# Shaping a nanobody against the FtsQ POTRA domain

The target is the POTRA domain of cell division protein FtsQ from *Mycobacteroides abscessus*: MSVRQTVVTGTGVVTQEDVLGALSIPKGTRLLQIDTAAAADRVASIRRVASARVQCEYPSTLRVTIVER

The starting binder is a 126-residue nanobody: EVQLVESGGGLVQPGGSLRLSCAASGFTDDYYIDYWVRQAPGKGLEWVATITSRGGRTYYVDSVKGRFTISRDNAKKSLYLQMNSLRAEDTAVYYCARNDFDDNGAYYDYDDGYYRGQGTLVTVSS

Predicted structure:
Amino acid sequence: MSVRQTVVTGTGVVTQEDVLGALSIPKGTRLLQIDTAAAADRVASIRRVASARVQCEYPSTLRVTIVER
Amino acid sequence: EVQLVESGGGLVQPGGSLRLSCAASGFTDDYYIDYWVRQAPGKGLEWVATITSRGGRTYYVDSVKGRFTISRDNAKKSLYLQMNSLRAEDTAVYYCARNDFDDNGAYYDYDDGYYRGQGTLVTVSS
């Protein structure tokens, strides 16, 4: 199973492009190979992001939730 | 027709350098993210580097940080990967990839706007 869909929530001043770029999970990445903790850390490194969560939702969805500062 | 074409691969000794290029044509979307990914012989795809279109922010897998640099020239519609201090484990077919997205939605489907080139082979060997 590979990533086909990403859902990004919690954006405001932080744009979807910023989140998707920091996430750095291109299509074809196998869900079982995704280190969601590392991905969340990359998204949380955005200066205006207070916290981030990355969840794999079977069969092919990544859910990214951020809280802005 | 949209197209990504990689070039610049070759045989290089450990410690050497190569610069990969990726020419993009036919794209009309305003929002996209560009990537380099690679596939070593007998292995799955590995993400290497990311560059955003609007902010120019860059991200790298830990194994290449400090050695590889992703860049883009929008006037030339080209994506680059400068690879320094090459190691045997960097041997792979390298692909550039582009994923279009809609910055106005909370939802993003990779199948609607994902493209990848044919690849260019990099061999790092003595």

The site has three parts. A target helix carrying Gln16, Glu17, Leu20, Gly21 and Ala22 meets the binder's three variable loops, CDR1, CDR2 and CDR3. A target strand around Thr6 and Val8 pairs with the backbone of CDR3. A target loop from Ser24 to Lys27 lies against several of the binder's aromatic rings.

Residues are numbered sequentially along each chain, without an antibody numbering scheme. All structures and outcomes here are computed rather than measured, and may not reflect real binding.

## Design 1

Does the Y32R+Y35I variant gain or lose affinity for the target? It is predicted to lose a great deal, so the starting design remains the running best.

Both mutations are in CDR1. Position 32 only grazes target Glu17 with either side chain, and Ile35 rests against target Ser24 and Pro26 just as Tyr35 does. The contacts do not explain the loss, though a flat ring may cover proline better than a branched chain can.

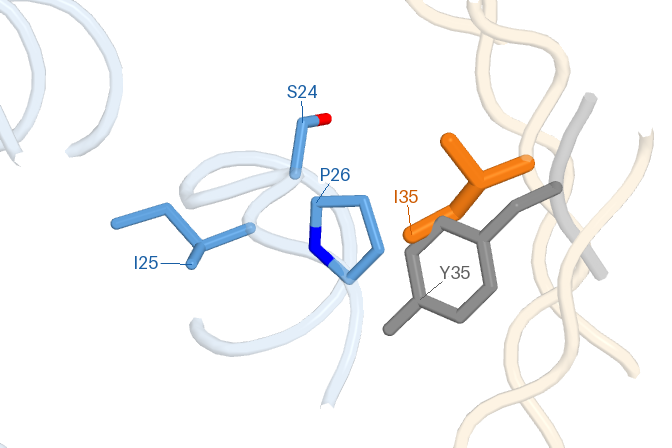
Y35I, with the old side chain in gray, the new one in orange, and target Ser24, Ile25 and Pro26 in blue. These views use one predicted model apiece and draw its polar contacts as dashes; only those that persist from model to model count as bonds in the text.

## Design 2

What does A106D+Y107T do to the strength of the complex? Nothing notable in the prediction, and neither mutation is kept.

In CDR3, Ala106 makes a backbone hydrogen bond with target Val8, whereas Asp106 leans on target Val7. Tyr107 skims the target strand and Gln16, while the smaller Thr107 settles against target Gln5. The new packing may offset the lost bond.

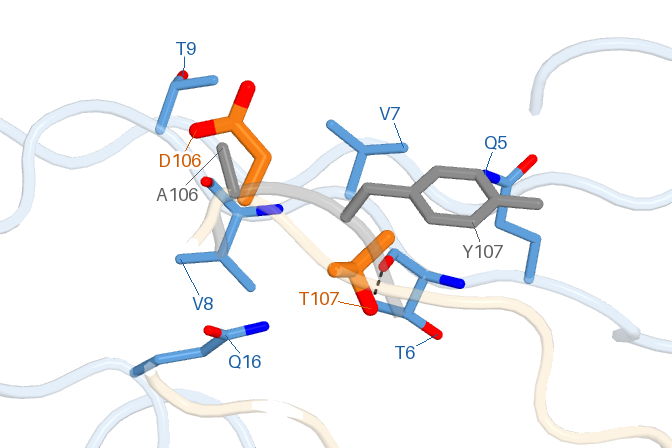
A106D+Y107T beside the target strand from Gln5 to Thr9 and target Gln16.

## Design 3

Does Y31T+F101V give tighter, looser or the same binding? Tighter, by prediction, and this becomes the running best.

In CDR1, Tyr31 has no lasting contact, while Thr31 brushes target Glu17. In CDR3, Val101 keeps the phenylalanine's contacts with target Glu17 and Leu20 and adds Gln16. Binder Ile33 also reaches target Gly21, and binder Val37 and Tyr114 reach target Pro26. Smaller side chains may let the binder sit closer, but neither mutation can be credited alone.

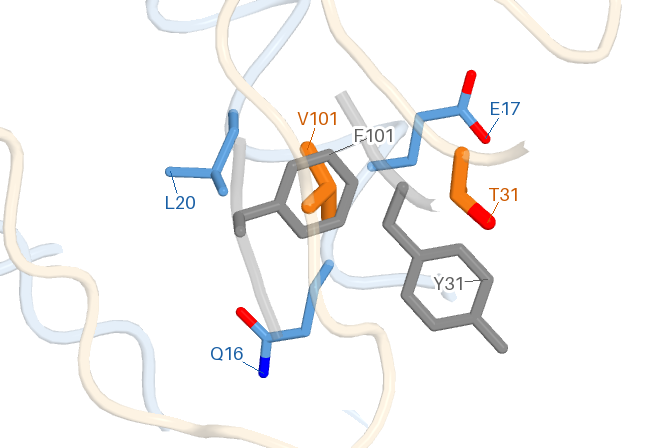
Y31T+F101V with target Gln16, Glu17 and Leu20.

## Design 4

Is R54S+Y108F+Y110R an upgrade over the running best? No, it is a predicted downgrade and is dropped.

Tyr110 of CDR3 spans target Val3, Arg4, Pro26 and Lys27, and hydrogen-bonds to Thr6 and the backbones of Arg4 and Ile25. Arg110 offers only a backbone hydrogen bond to target Lys27. Binder Phe108 loses the tyrosine's hold on target Thr6 and Leu20, and binder Ala106 parts from target Val8. In CDR2, Ser54 keeps the backbone bond to target Glu17 but loses the packing. The unpairing of CDR3 from the strand is a plausible cause.

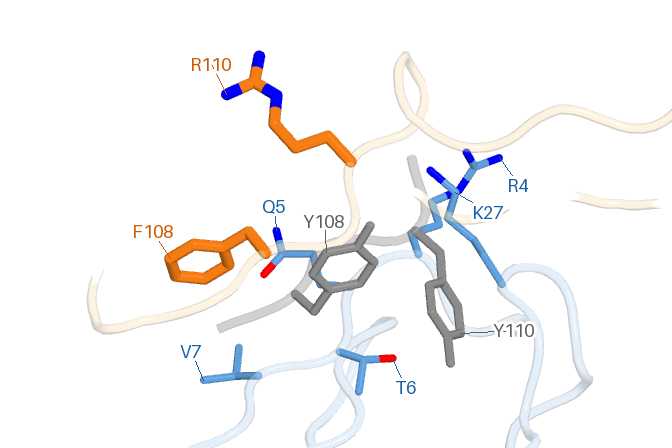
Y108F+Y110R near target Arg4, Thr6 and Lys27, with the old binder overlaid on the new pose.

## Design 5

Is the Y110L+Y114W variant a poorer binder than the running best? Yes, it is expected to be poorer, and it is set aside.

Leu110 merely grazes target Arg4, giving up the tyrosine's network. Further along CDR3, Trp114 keeps target Lys27 but loses Pro26, which also separates from binder Val37 and Trp47. The backbone bond to target Val8 goes too. Hydrophobicity alone seems insufficient at position 110, although Trp114 may share the blame.

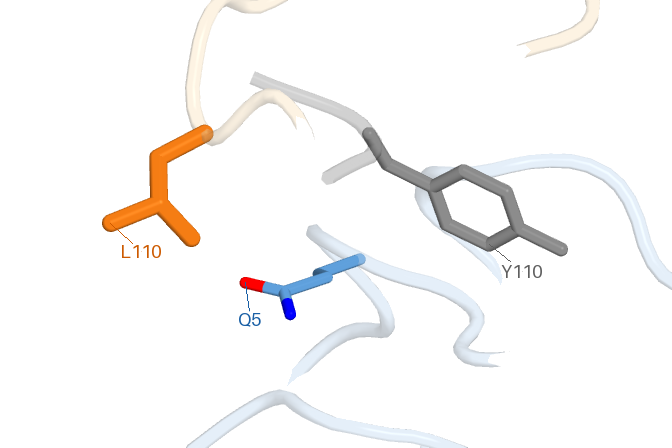
Y110L near target Gln5, with the old binder overlaid on the new pose.

## Design 6

Does Y32R+S53N+D103H gain or lose affinity? It loses predicted affinity, so the running best stands.

Ser53 of CDR2 holds target Glu17 through both backbone and side chain, but Asn53 keeps only the backbone bond. In CDR3, Asp103 bonds to the backbone of that glutamate, whereas His103 just brushes target Gln16. Binder position 32 stays peripheral, and binder Arg57 loses its salt bridge to target Asp18. A little new packing elsewhere apparently cannot replace this polar grip on the helix.

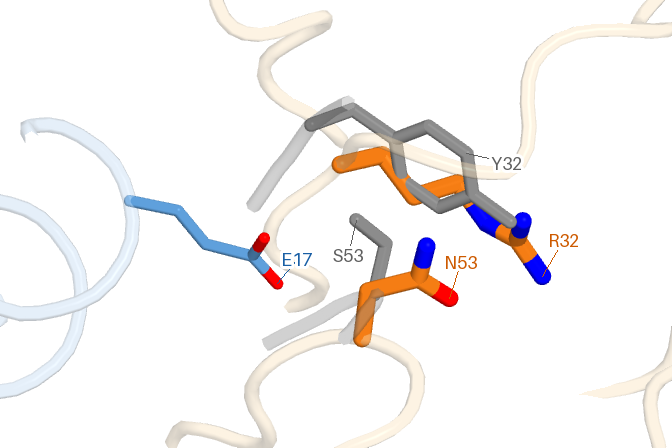
Y32R+S53N around target Glu17.

## Design 7

What does T31Y+I33V do to the strength of the complex? Its computed strength hardly changes, and the pair is not adopted.

In CDR1, the restored Tyr31 skims target Glu17 much as threonine does. Val33 is a carbon smaller than isoleucine yet still meets target Glu17, Leu20 and Gly21. Both positions appear to allow some variation in size.

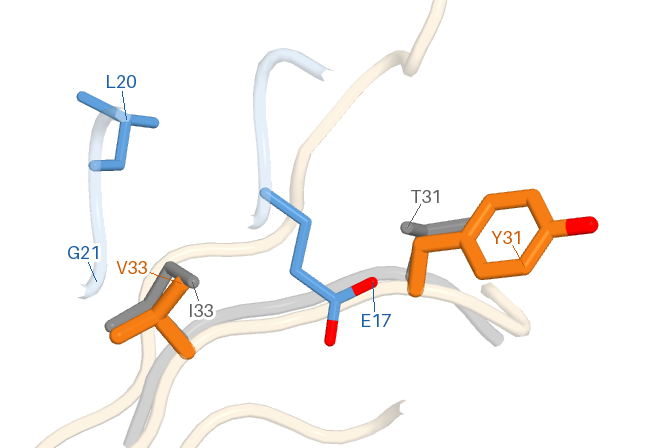
T31Y+I33V with target Glu17, Leu20 and Gly21.

## Design 8

What is the verdict on T31Y+Y110G: tighter, looser or the same? Far looser in the prediction, and the design is discarded.

Binder Tyr31 now rests on target Glu17, but Gly110 has no side chain to span the site and makes only a backbone bond to target Lys27. The binder's framework residues Val37 and Trp47 again lose target Pro26. Since design 7 tolerates T31Y, removing the Tyr110 ring is the likelier cause.

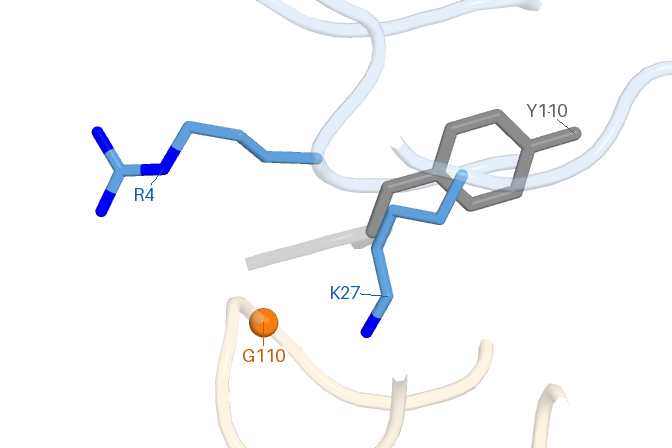
Y110G near target Arg4 and Lys27, with the old binder overlaid on the new pose.

## Design 9

Is Y59K+D103F+Y107I an upgrade for binding? No, it is a large predicted downgrade and goes no further.

Tyr59 of CDR2 covers target Gly21 and Ala22, while Lys59 leaves Gly21 and hydrogen-bonds to target Ser45. In CDR3, Phe103 trades a hydrogen bond for packing against target Val8, Gln16 and Leu20, and Ile107 keeps target Gln5 but loses Val7. Glycine and alanine leave a shallow patch on a helix, which may suit a ring better than a flexible charged chain, though any of these mutations could contribute.

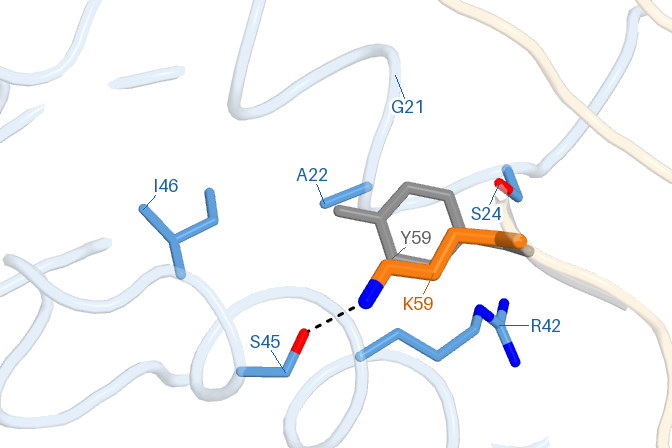
Y59K among target Gly21, Ala22, Arg42 and Ser45.

## Design 10

Is R57A+D103N+Y114W a poorer binder than the running best? Yes, it is modelled as much poorer and is not kept.

Ala57 in CDR2 cannot make the arginine's salt bridge to target Asp18, and binder Asn103 loses the bond to the target Glu17 backbone. Binder Trp114 shifts from target Pro26 and Lys27 to Lys27 and Gly28. As in design 5, the framework loses Pro26 too, so losses at both helix and loop probably add up.

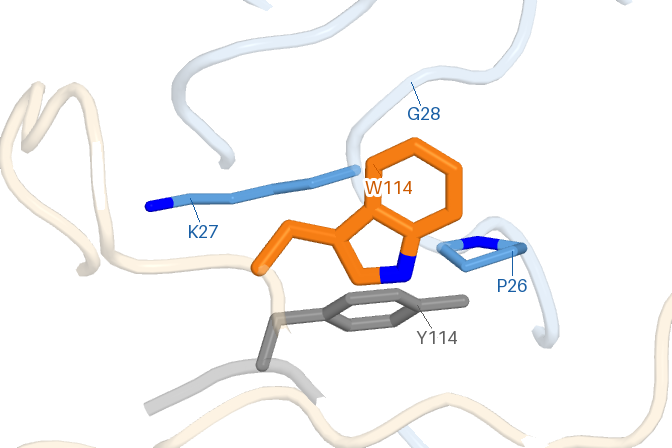
Y114W beside target Pro26, Lys27 and Gly28.

## Design 11

Does the G55R+Y107T variant gain or lose affinity? It is predicted to gain, and it becomes the running best.

Gly55 in CDR2 makes no lasting contact, whereas the long, positive Arg55 forms a salt bridge with target Asp18. Binder Thr107 keeps target Gln5 but loses Val7 here, and binder Gly105 loses its bond to target Gln16. The charge pair is an appealing explanation, although G55R is never tried alone.

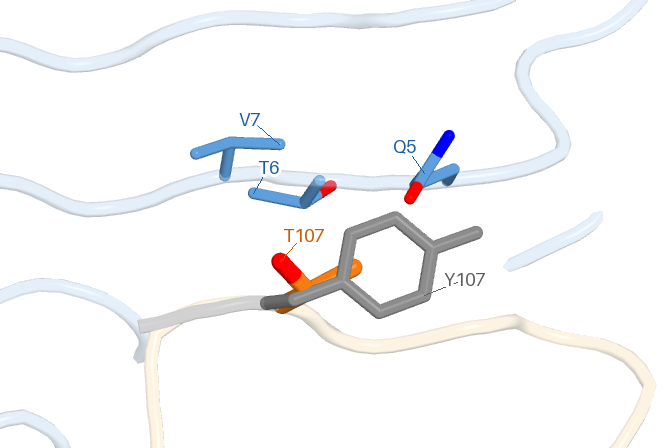
Y107T beside target Gln5, Thr6 and Val7.

## Design 12

What does I33V+Y35A do to the complex? It weakens it severely in the prediction, leaving the running best in place.

In CDR1, Ile33 lies against the target helix and Tyr35 against target Ser24 and Pro26. The variant cannot be placed reliably on the target, so its contacts are unknown. Design 7 tolerates Val33, which points to the missing Tyr35 ring and agrees with design 1.

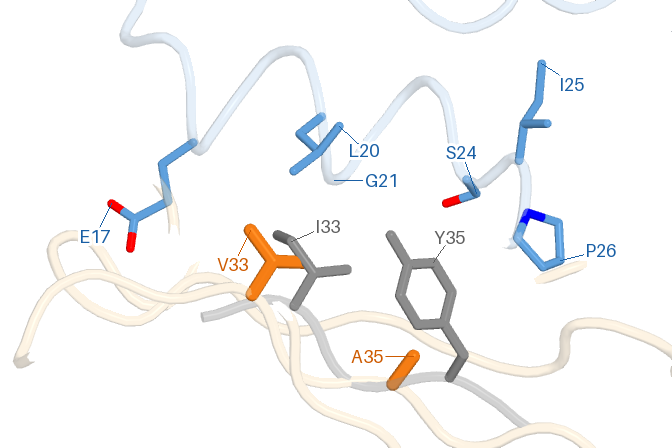
I33V+Y35A with target Glu17, Leu20, Gly21, Ser24 and Pro26.

## Design 13

Is binding tighter, looser or the same with T50Y+A106Y+Y110A? It is expected to be far looser, and all three are dropped.

No trustworthy arrangement of the complex emerges, so only the old contacts offer clues. Thr50 of CDR2 sits against target Gly21 and hydrogen-bonds to Ser24, where tyrosine may be too bulky. Binder Ala106 pairs with target Val8. Stripping the ring from binder Tyr110 could be damaging enough alone, judging by design 8.

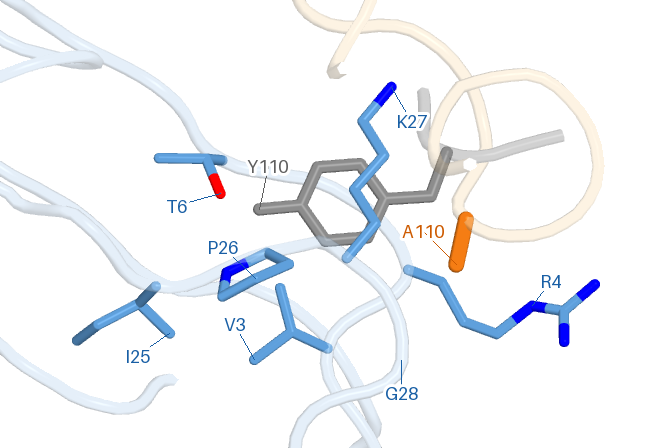
Y110A with target Val3, Arg4, Thr6 and the loop from Ile25 to Gly28.

## Design 14

Is T52L+Y59K an upgrade over the running best? No, predicted binding falls sharply, and the pair is rejected.

These CDR2 positions face the helix, Thr52 at target Glu17 and Tyr59 at target Gly21 and Ala22. The variant's placement is too uncertain to read new contacts. Lys59 also appears in the large loss of design 9, which casts suspicion on it without clearing Leu52.

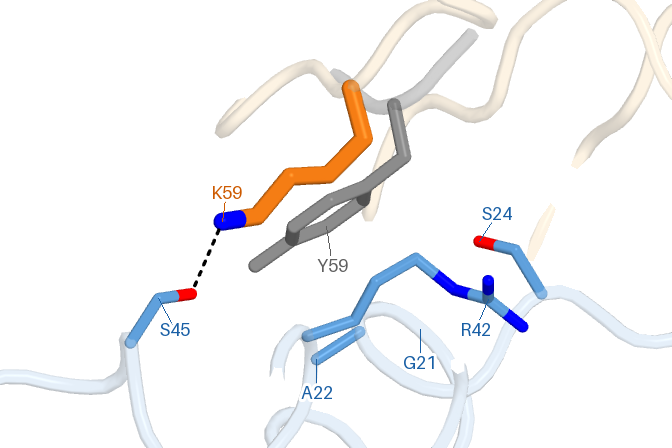
Y59K with target Gly21, Ala22, Ser24, Arg42 and Ser45.

## Design 15

Is the R55N+A106G variant a poorer binder than the running best? Yes, by prediction, so it is left behind.

Binder Asn55 replaces the salt bridge to target Asp18 with a hydrogen bond, and binder Arg57 loses its own bridge to that residue. Binder Gly106 retains the backbone bond with target Val8. Weaker charge pairing fits the result, though glycine may also make CDR3 more flexible.

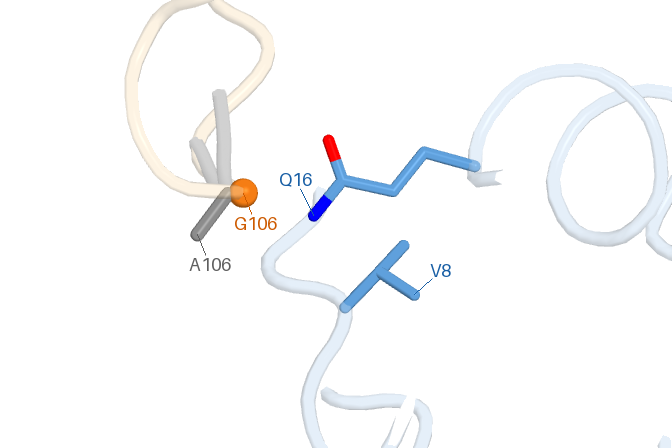
A106G near target Val8 and Gln16.

## Design 16

Does I33L+N99W+D102T gain or lose affinity? It gains computed affinity and becomes the running best.

Leu33 of CDR1 meets the same target residues as isoleucine: Glu17, Leu20 and Gly21. In CDR3, Trp99 just reaches target Leu20, and Thr102 gives up a glancing contact with target Gln16. Elsewhere, binder Gly105 regains its bond to Gln16 and binder Tyr110 adds target Gln5 and Ile25, while some other contacts with Gln16 and Ser24 disappear. The benefit may be indirect, as the contacts single out no mutation.

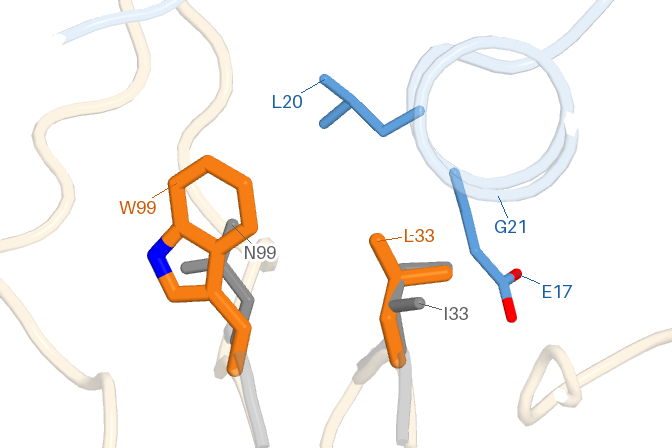
I33L+N99W beside target Glu17, Leu20 and Gly21.

## Design 17

What does Y59S+Y110F do to the strength of the complex? It is predicted to weaken it greatly, and the running best is unchanged.

Binder Phe110 keeps much of the packing and the backbone bond with target Arg4. Without a hydroxyl, however, it loses the hydrogen bonds to target Thr6 and Ile25. Binder Ser59 only skims target Gly21 and Ala22, which tyrosine covers. Either the missing hydroxyl or the missing ring could account for the drop.

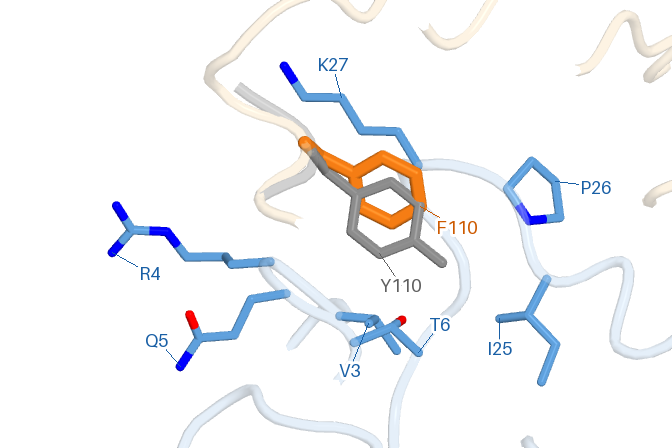
Y110F among target Arg4, Thr6, Ile25, Pro26 and Lys27.

## Design 18

Does L33V+T107E give tighter, looser or the same binding? About the same in the prediction, so it is not carried forward.

Binder Val33 keeps target Leu20 and Gly21 but loses Glu17, and binder Glu107 keeps target Val7 but loses Gln5. New contacts from binder Tyr35 to target Ser24 and from binder Tyr59 to target Arg42 may compensate.

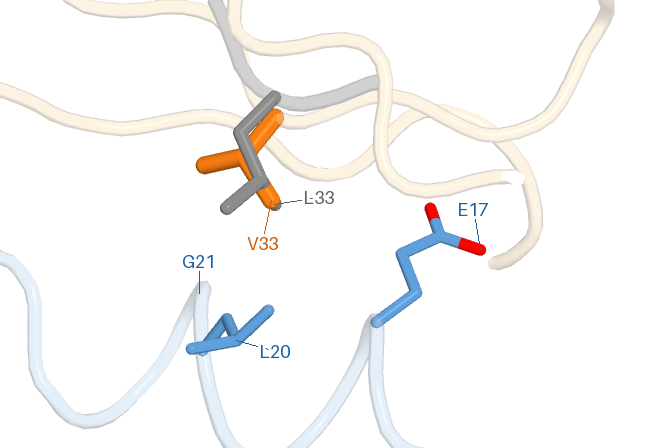
L33V beside target Glu17, Leu20 and Gly21.

## What the target wants

The best overall is design 16, which carries Y31T+I33L+G55R+N99W+F101V+D102T+Y107T. It is predicted to bind far better than the start, and its interface is modelled with confidence.

Its sequence is: EVQLVESGGGLVQPGGSLRLSCAASGFTDDTYLDYWVRQAPGKGLEWVATITSRRGRTYYVDSVKGRFTISRDNAKKSLYLQMNSLRAEDTAVYYCARWDVTDNGATYDYDDGYYRGQGTLVTVSS

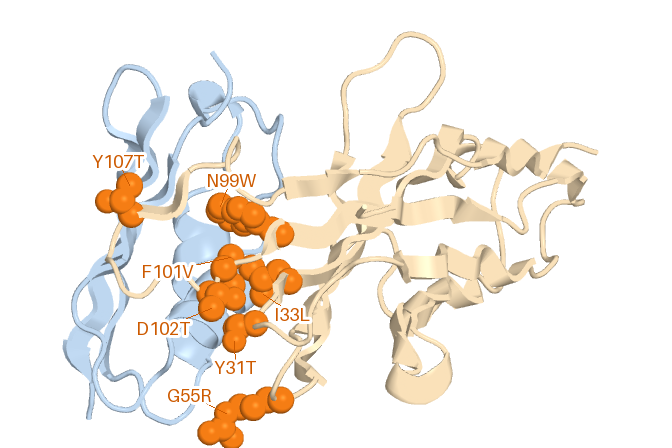
The final complex, with the target in pale blue, the binder in pale orange and the side chains that differ from the start as orange spheres.

Between the target's strand and loop, the predictions favor tyrosine at binder position 110, with a ring for packing and a hydroxyl for hydrogen bonding. Every design that replaces it fares worse, though always alongside other mutations. They also favor binder Tyr35 and Tyr114 around target Pro26, and binder Tyr59 over target Gly21 and Ala22.

On the acidic part of the helix, they favor hydrogen-bond donors and positive charge: binder Ser53 and Arg54 at target Glu17, and binder Arg55 at target Asp18. Aliphatic side chains at binder positions 33 and 101 suit target Leu20. Along the strand, the best design pairs through the backbones of binder residues 106 and 108, and position 107 accepts varied side chains.

The predictions argue against shrinking the tyrosines at binder positions 35, 59 and 110, putting positive charge at 59 or 110, enlarging 114 to tryptophan, or thinning the polar contacts with target Glu17 and Asp18.